The target was a TonB-dependent receptor from Nonlabens spongiae, or possibly one domain of it, with this sequence: MVFVSLKPLHAQKLDNNIGIKHVQGVVIDSDGEPVLGQTVRISGTERYSISDFDGKFCISVPKGFDIYLSVPCCYNPMILKLDSEDNEIKVDLGSKKLWRKSKRYSRIYRKRISSQEEIFTRFYKTSLGIPEQMTCETSR

The starting binder was an antibody Fv with these VH and VL chains: VH: EVKLEESGGGLVQPGGSMKLSCVASGFNFDKLRMNWVRQSPEKGLEWVAEIVLRKSKLVTYYAESVKGRFTISSDKSKRSVYLQMNNLRAEDTGIYFCSLHESYYSYWGQGTLVTVSS VL: QAVVTQESALTTSPGETVTLTCRSSTGAVANNKIVNWVQEKPDHLFTGLIGGISNRAPGVPARFSGSLIGDKAALTITGAQTDDEAIYFCALYYGKLWVFGGGTKLTVL

Co-folded model of the target and the binder:
Amino acid sequence: MVFVSLKPLHAQKLDNNIGIKHVQGVVIDSDGEPVLGQTVRISGTERYSISDFDGKFCISVPKGFDIYLSVPCCYNPMILKLDSEDNEIKVDLGSKKLWRKSKRYSRIYRKRISSQEEIFTRFYKTSLGIPEQMTCETSR
Amino acid sequence: EVKLEESGGGLVQPGGSMKLSCVASGFNFDKLRMNWVRQSPEKGLEWVAEIVLRKSKLVTYYAESVKGRFTISSDKSKRSVYLQMNNLRAEDTGIYFCSLHESYYSYWGQGTLVTVSS
Amino acid sequence: QAVVTQESALTTSPGETVTLTCRSSTGAVANNKIVNWVQEKPDHLFTGLIGGISNRAPGVPARFSGSLIGDKAALTITGAQTDDEAIYFCALYYGKLWVFGGGTKLTVL
Repeated sequence: MVFVSLKPLHAQKLDNNIGIKHVQGVVIDSDGEPVLGQTVRISGTERYSISDFDGKFCISVPKGFDIYLSVPCCYNPMILKLDSEDNEIKVDLGSKKLWRKSKRYSRIYRKRISSQEEIFTRFYKTSLGIPEQMTCETSR
Repeated sequence: EVKLEESGGGLVQPGGSMKLSCVASGFNFDKLRMNWVRQSPEKGLEWVAEIVLRKSKLVTYYAESVKGRFTISSDKSKRSVYLQMNNLRAEDTGIYFCSLHESYYSYWGQGTLVTVSS
Repeated sequence: QAVVTQESALTTSPGETVTLTCRSSTGAVANNKIVNWVQEKPDHLFTGLIGGISNRAPGVPARFSGSLIGDKAALTITGAQTDDEAIYFCALYYGKLWVFGGGTKLTVL
């Protein structure tokens, strides 16, 4: 399953019964140190969060979807998949495994960008009125 | 609920020394990120020093204007952060604030006045 | 060495929307920088309003919002009130050091 159900969301009408989840994350560099002020973007949208003084971020996303995130840190952004069940994510910029997965996710996401962007834009526009920065409160 | 209280300011002659204290409560001291910031009519707000405690490691940073003369330190048992100021100059005159950074936010004390005058 | 520039003074009226800006001499205020907006009221009463770029501190009224506009950080007060008359500082974090702007004196008449 990619980031979105294969069923057409237009059949669901996006009638405002999709819940919100708050996903807690942390960004660390190759030395294990927190990365402050790092943008974490919902791929293909202008919706994002940034890491705080502890390298932590919180991002509000709709429940029930696999979501691709983009971390524009380097020559290429790191693309991560947030599974629909996950409420936490670790962005380890020194992880060779995550960079390898990022290449795979980048190819998958590129094929589906317009449909995901349209669905999330419609969802956020009609349901929640959430501003471009999707920051919620980070855990202590 | 974060509460910060600076103390230790006063009048001192050029070349003298002074130690400022900041007692701080309402946050996890194991994740300390505290700054000294000073205010003067001539320069406005000027960052002075930062102390970061992470995994029991202390890391300190200083503004170029105070490097070698000022030392920031902490004492967890007293929930305090200090600024030892040596070889003071007239341009060090100002109101000194401790400022805590937690999550995205900054919290400020009431300040303590340091006057360096001959 | 980085310099942070703000308007020296702005005047608005109760109920109006006013936007204060914050510019870095080193280039765009990028999404990867932490921006802080701090309010100073008499006598030297500092309150952190906005952290990150747009995160409001607990208890800060919703009329205060932070954003990026072009290369600058911005603090917008929507529906200014007379007690919003204050000096507003922005601070930019450059990895290991903070740089404060000169402050904007906001007058509400």

Numbering runs sequentially along each chain rather than by an antibody scheme, and binder residues are marked VH or VL. All structures and outcomes here were computed, not measured, with each change judged by how a prediction model scored the interface.

The site centred on target residues I50 to F53, together with L36, G37 and T39. Target F53 lay against VH R33, VH H101, VL I34 and VL W98, while its backbone formed hydrogen bonds with VH R33 and VH S103. VH Y104 rested on target I50 and D52, and VL Y93 on target L36. Among the other polar contacts, VH R54 made a salt bridge to target E33, VL N31 and N32 bonded to target T39, and VL S54 and N55 bonded to target Q133. Each design was built from and compared with the reference, meaning the best design so far, which at first was this Fv.

Design 1 combined VH G26S, VH Y105R and VL N55Y, and came out far behind in the prediction. VH Y105 had hydrogen-bonded to target E137, and VL N55 had engaged target Q133 and T135, whereas VH G26 had no consistent partner. The model could not place the variant reliably, so its new contacts were unknown, and no single change could be blamed.

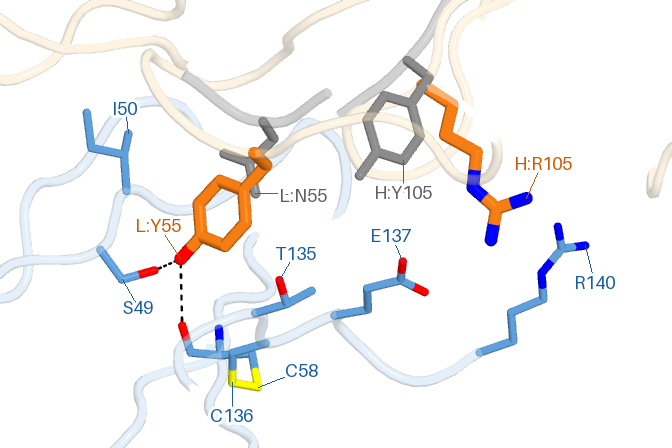
VL N55Y and VH Y105R near target T135, E137 and R140, with old side chains in gray, new ones in orange and target residues in blue. Each close-up shows one of several predicted models, with close polar atoms joined by dashes; some don't hold up in repeat predictions, and the text doesn't count them.

Design 2, with VL N32Y, I34F and L97R, was predicted to improve binding and became the reference. VL F34 kept the isoleucine's contacts with target G37, D52 and F53, and touched I50 in place of L36. VL Y32 gave up the asparagine's hydrogen bonds to target T39, and VL position 97 stayed out of contact. Elsewhere, hydrogen bonds appeared from the VH K55 backbone to target E33 and from the VL G52 backbone to target Q133. VH S103 switched from target T138 to D52, and the VH R54 salt bridge was lost. A broad nonpolar ring may have suited the patch around target I50, but its contribution was not isolated.

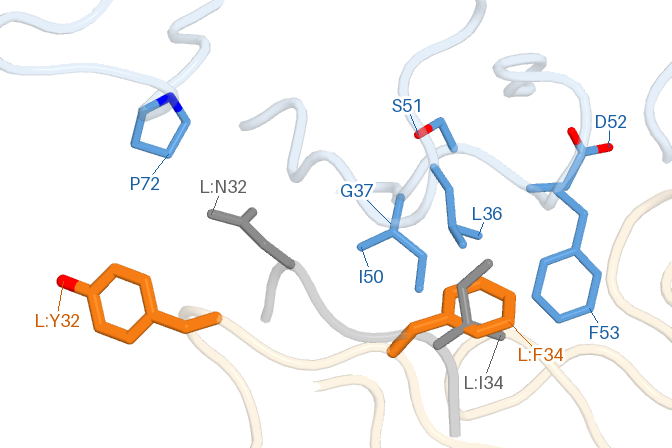
VL I34F and N32Y beside target L36, G37, I50, D52 and F53.

Design 3 carried VH R54T, VL N31D and VL G52L, and was markedly inferior by the score. In the reference, VH R54 only grazed target E33, VL N31 had no regular contact, and VL G52 bonded through its backbone to target Q133. No dependable complex emerged. Leucine may have crowded a space that glycine fitted, although both other changes altered charge and could also have mattered.

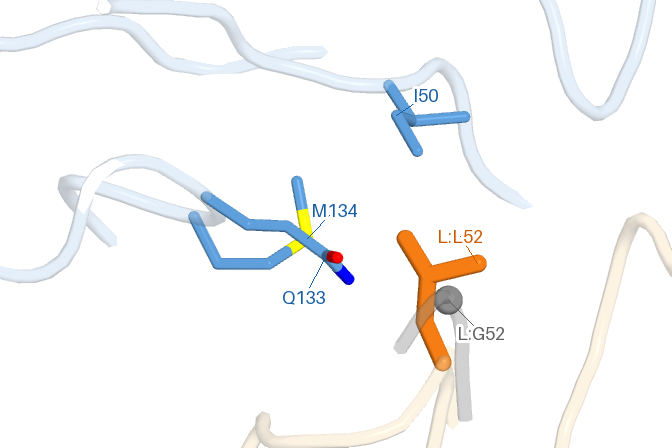
VL G52L with target I50, Q133 and M134.

Design 4 made the single change VH H101M, which was predicted to impair binding severely. The histidine had lain against target F53, and with methionine the model found no convincing arrangement. This suggested that a hydrophobic neighbour was not enough for that phenylalanine, and that histidine's flat shape or polar nitrogens mattered.

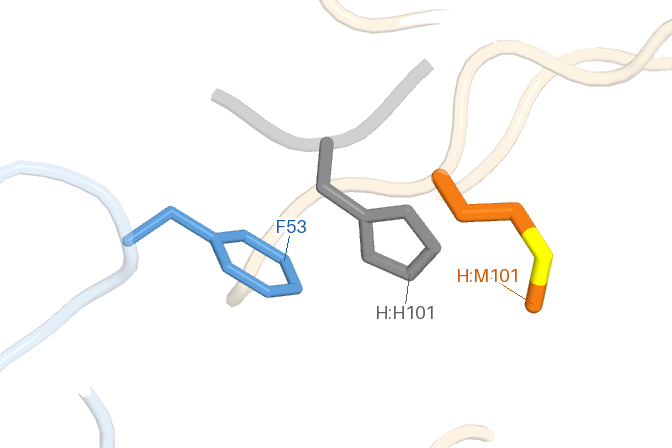
VH H101M next to target F53.

In design 5, VH H101L, VH Y104F and VL A57M together were predicted to be highly damaging. They replaced the histidine beside target F53, removed the hydroxyl that bonded to the target I50 backbone, and altered a VL residue outside the contact surface. The resulting geometry was uncertain. Design 4 made loss of the histidine a plausible cause, without clearing the other two changes.

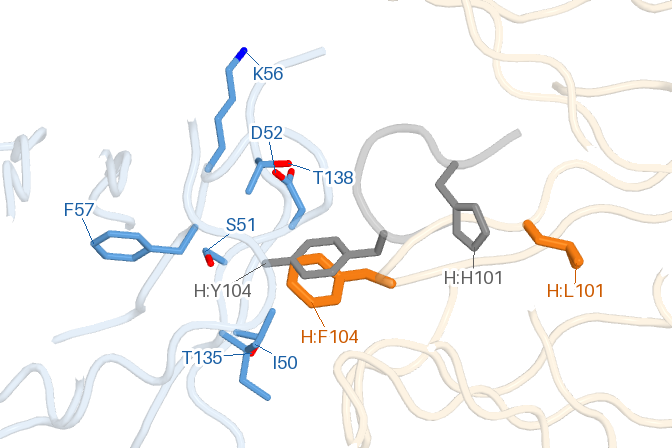
VH Y104F and H101L with target I50, D52, K56 and T138.

Design 6 introduced VH S103N and came out behind the reference in the prediction. Asparagine preserved the main-chain hydrogen bond with target F53 but lost serine's bond to target D52. The link from VH K55 to target E33 also disappeared, while VH Y104 gained contact with target S51. The longer side chain probably fitted less well where the two backbones ran close together.

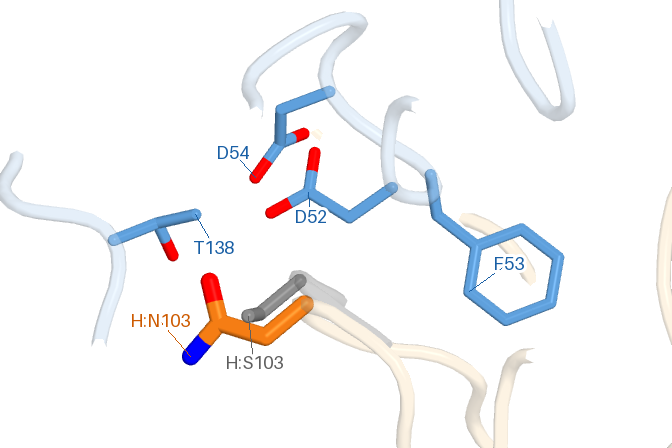
VH S103N near target D52, F53, D54 and T138.

Design 7, VL K33N, was superior by the score and was carried forward. Neither lysine nor asparagine touched the target consistently, so the effect appeared to be indirect, perhaps through the shape or charge of CDR-L1. Nearby VL N31 now bonded to target T39 and leaned on I50, and VH R33 recovered its bond to the target F53 backbone. The bonds from VH K55 to target E33 and VH S103 to target D52 vanished here too, so their loss alone could hardly explain design 6.

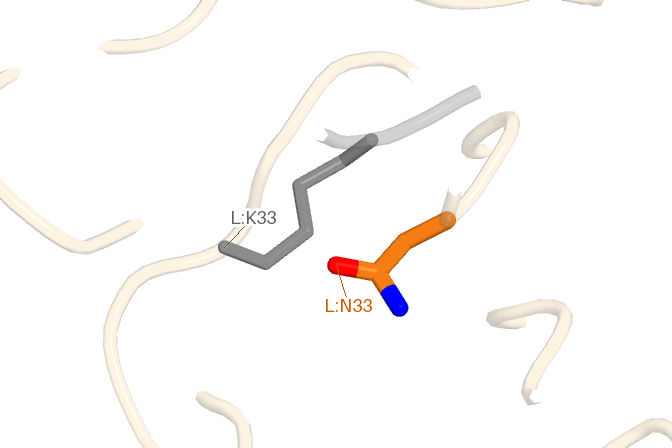
VL K33N, with no target residue near enough to be drawn.

Design 8 tested VL F34Y and fell far behind in the prediction. The phenylalanine had been nestled among target L36, G37, I50, D52 and F53, and the tyrosine version could not be positioned with confidence. Since the two differ only by a hydroxyl, the likely problem was a lack of room for that group or the cost of burying it without a partner.

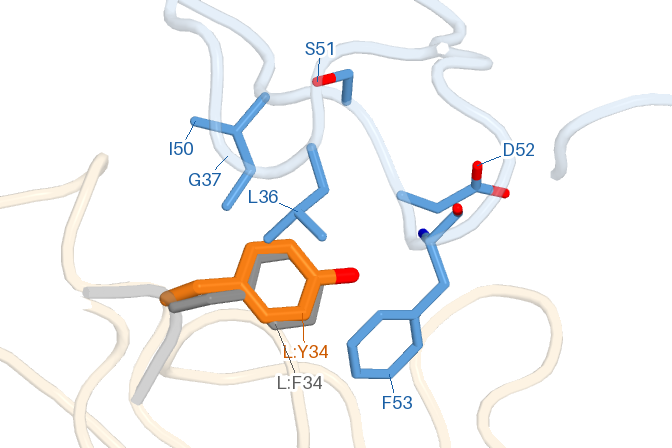
VL F34Y among target L36, G37, I50, D52 and F53.

In design 9, VH L53N was predicted to be tolerated, leaving the reference in place. This CDR-H2 position made no lasting target contact with either side chain, consistent with its indifference to a more polar residue.

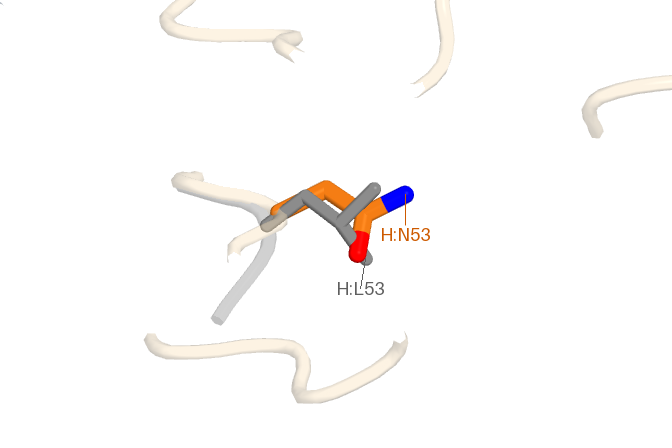
VH L53N, with no target residue within drawing distance.

Design 10 made VH Y104F alone and scored about level with the reference, so it was not kept. The hydrogen bond to the target I50 backbone went with the hydroxyl, but the ring still covered target I50 and D52 and added S51. Ring packing therefore seemed more important than that bond, and this change became an unlikely sole cause of the result in design 5.

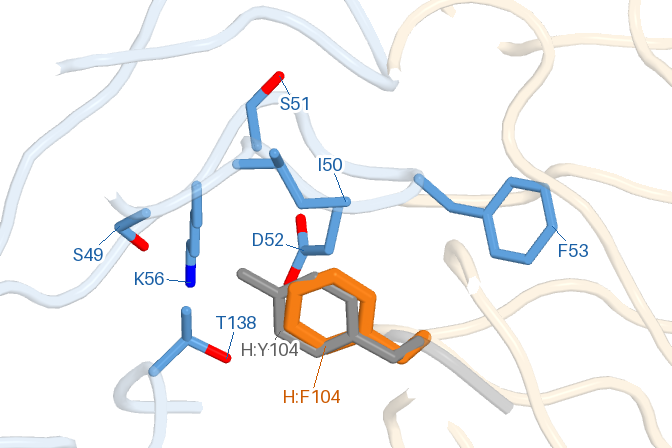
VH Y104F alongside target I50, S51, D52 and F53.

Design 11 brought together VH R54Q, VL F34N and VL G52S, and was predicted to impair binding greatly. In the reference, VH R54 again formed its salt bridge with target E33, VL F34 covered the central patch, and the VL G52 backbone bonded to target Q133. The variant yielded no trustworthy contacts. A small polar asparagine would be expected to cover target L36, I50 and F53 poorly, but the accompanying changes could have shared the blame.

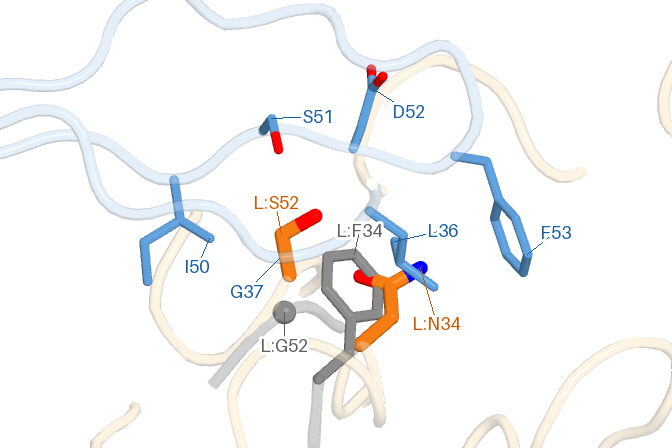
VL F34N and G52S with target L36, G37, I50 and F53.

With VL Y93W, design 12 came out neither ahead nor behind in the prediction, and tyrosine stayed. Both rings rested on target L36, and the larger one found no additional partner.

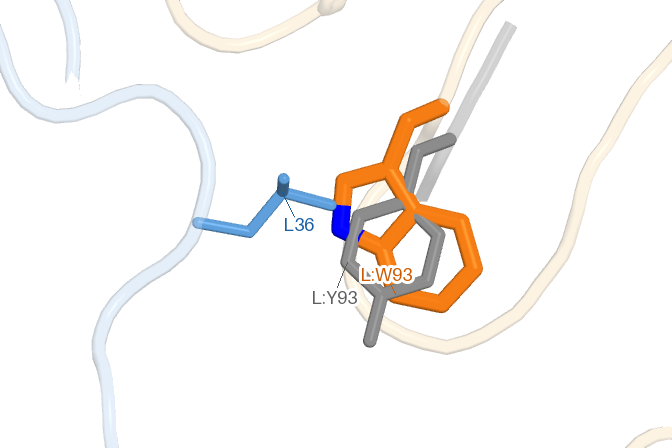
VL Y93W beside target L36.

Design 13, combining VH Y104N, VL N31D and VL Y32W, was far inferior by the score. VH Y104 had covered target I50 and D52, VL N31 had engaged target T39 and I50, and VL Y32 had just brushed target G37. The model settled on no reliable replacement for these contacts. Losing the ring at VH 104 was one reasonable explanation, though VL N31D had now appeared in two designs that scored very poorly.

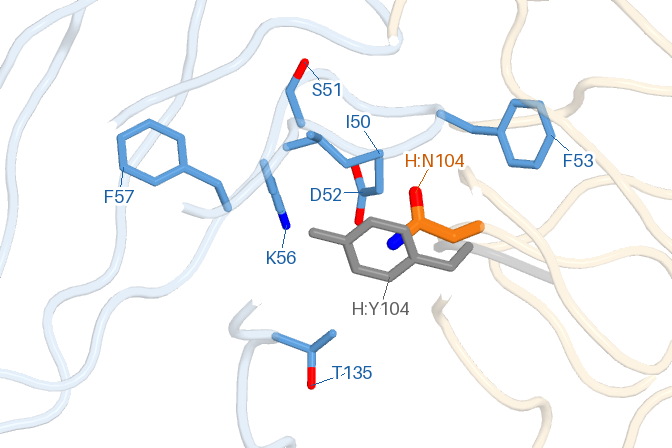
VH Y104N, overlaid on the reference's pose, near target I50, D52 and T135.

Design 14 carried VL Y93T, which was predicted to be tolerated and was not retained. Threonine scarcely reached target L36, where tyrosine had made clear contact. With both a larger and a smaller residue accepted, this contact apparently contributed little.

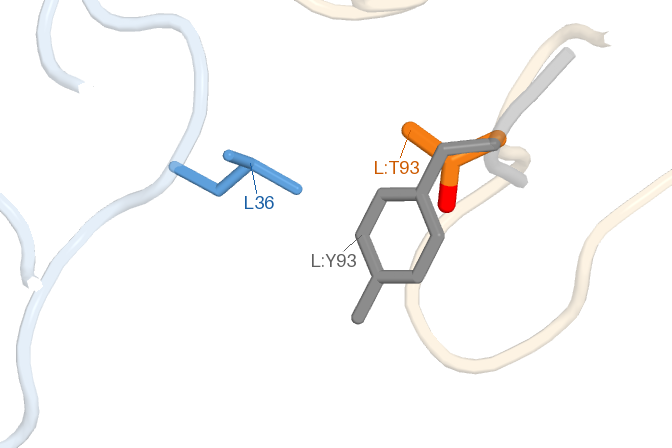
VL Y93T beside target L36.

Design 15 made VL Y32N, F34L and R97L, and roughly tied with the reference, which was kept. VL positions 32 and 97 thus returned to their starting residues. VL L34 held on to target L36, G37 and F53 but lost I50 and D52, while VL N32 formed a main-chain hydrogen bond with target G37. New packing appeared between VH R33 and target L36, VL N31 and target Y48, and VL I53 and target I50. These contacts may have compensated for the smaller leucine, and in this setting VL 34 did not need to be aromatic.

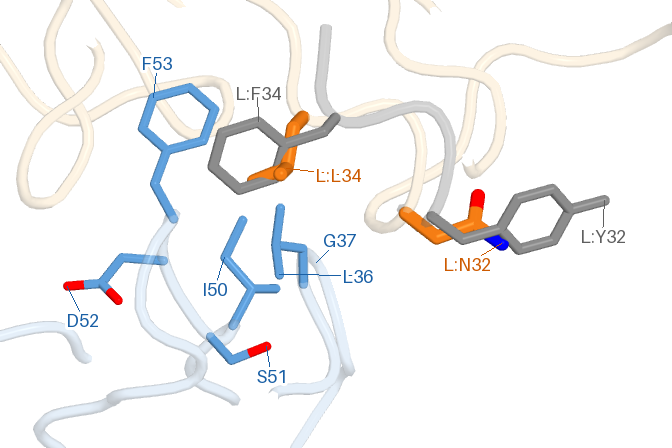
VL F34L and Y32N near target L36, G37, I50 and F53.

In design 16, VL N31G was predicted to be advantageous, giving a new reference. Asparagine's bond to target T39 and packing on I50 gave way to only glancing contact with target G37, T39 and I50. In exchange, VL Y32 made a main-chain hydrogen bond with target G37, and VL I53 settled against target I50. Glycine's small size or backbone freedom probably let its neighbours fit better.

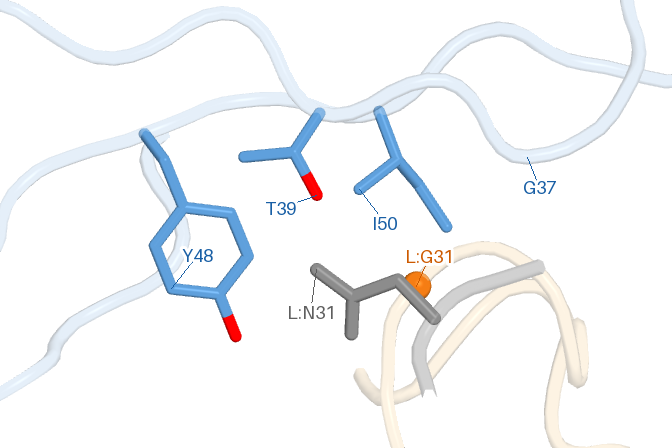
VL N31G with target G37, T39, Y48 and I50.

Design 17 introduced VL G31V and came out far behind in the prediction. Valine made contact with target I50, but VL I53 lost its own, and the backbone bonds from VL Y32 to target G37 and VL G52 to target Q133 disappeared. The branched side chain may have pushed the light-chain loops out of position, gaining local contact at its neighbours' expense.

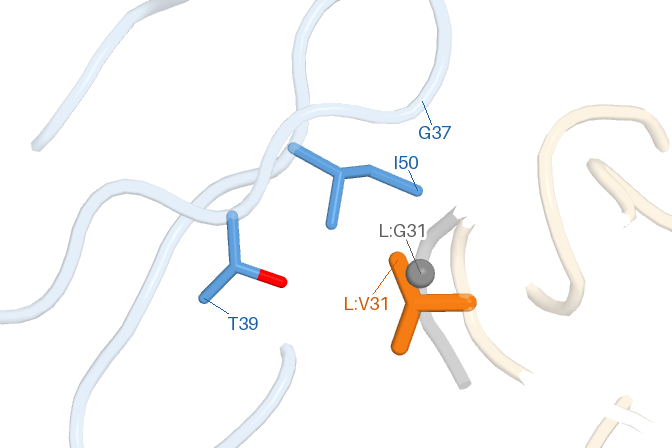
VL G31V with target G37, T39 and I50.

The best design overall was design 16, far superior to the start by the score and with a confidently predicted interface. It carried VL N31G, N32Y, K33N, I34F and L97R with an unchanged VH, and had this sequence: VH: EVKLEESGGGLVQPGGSMKLSCVASGFNFDKLRMNWVRQSPEKGLEWVAEIVLRKSKLVTYYAESVKGRFTISSDKSKRSVYLQMNNLRAEDTGIYFCSLHESYYSYWGQGTLVTVSS VL: QAVVTQESALTTSPGETVTLTCRSSTGAVAGYNFVNWVQEKPDHLFTGLIGGISNRAPGVPARFSGSLIGDKAALTITGAQTDDEAIYFCALYYGKRWVFGGGTKLTVL

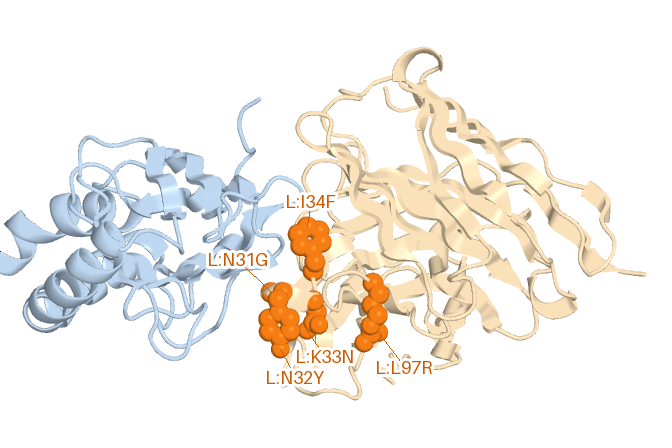
The whole final complex, with the target in pale blue, the binder in pale orange and side chains that differ from the start as orange spheres.

Taken together, the predictions favored a binder that enclosed target F53 and covered the adjoining L36, G37, I50 and D52. On the VH side, that meant histidine at 101, a small serine at 103 and an aromatic ring at 104, with or without its hydroxyl. On the VL side, it meant a nonpolar residue at 34, either phenylalanine or, with accompanying changes, leucine, along with glycine at 31 and asparagine rather than lysine at 33. VH R33 and VL W98 also flanked target F53, and VL S54 bonded to target Q133, but these were never varied. VH 53 and VL 93 accepted the alternatives tried.

The predictions argued most directly against methionine at VH 101, asparagine at VH 103, tyrosine at VL 34 and valine at VL 31. Asparagine at VL 34 or VH 104, aspartate at VL 31 and replacements for VL G52 were suspect only as parts of combinations. Overall, the model favored close nonpolar packing around target I50 and F53, with enough room for the binder's loops to form backbone hydrogen bonds to target G37, F53 and Q133.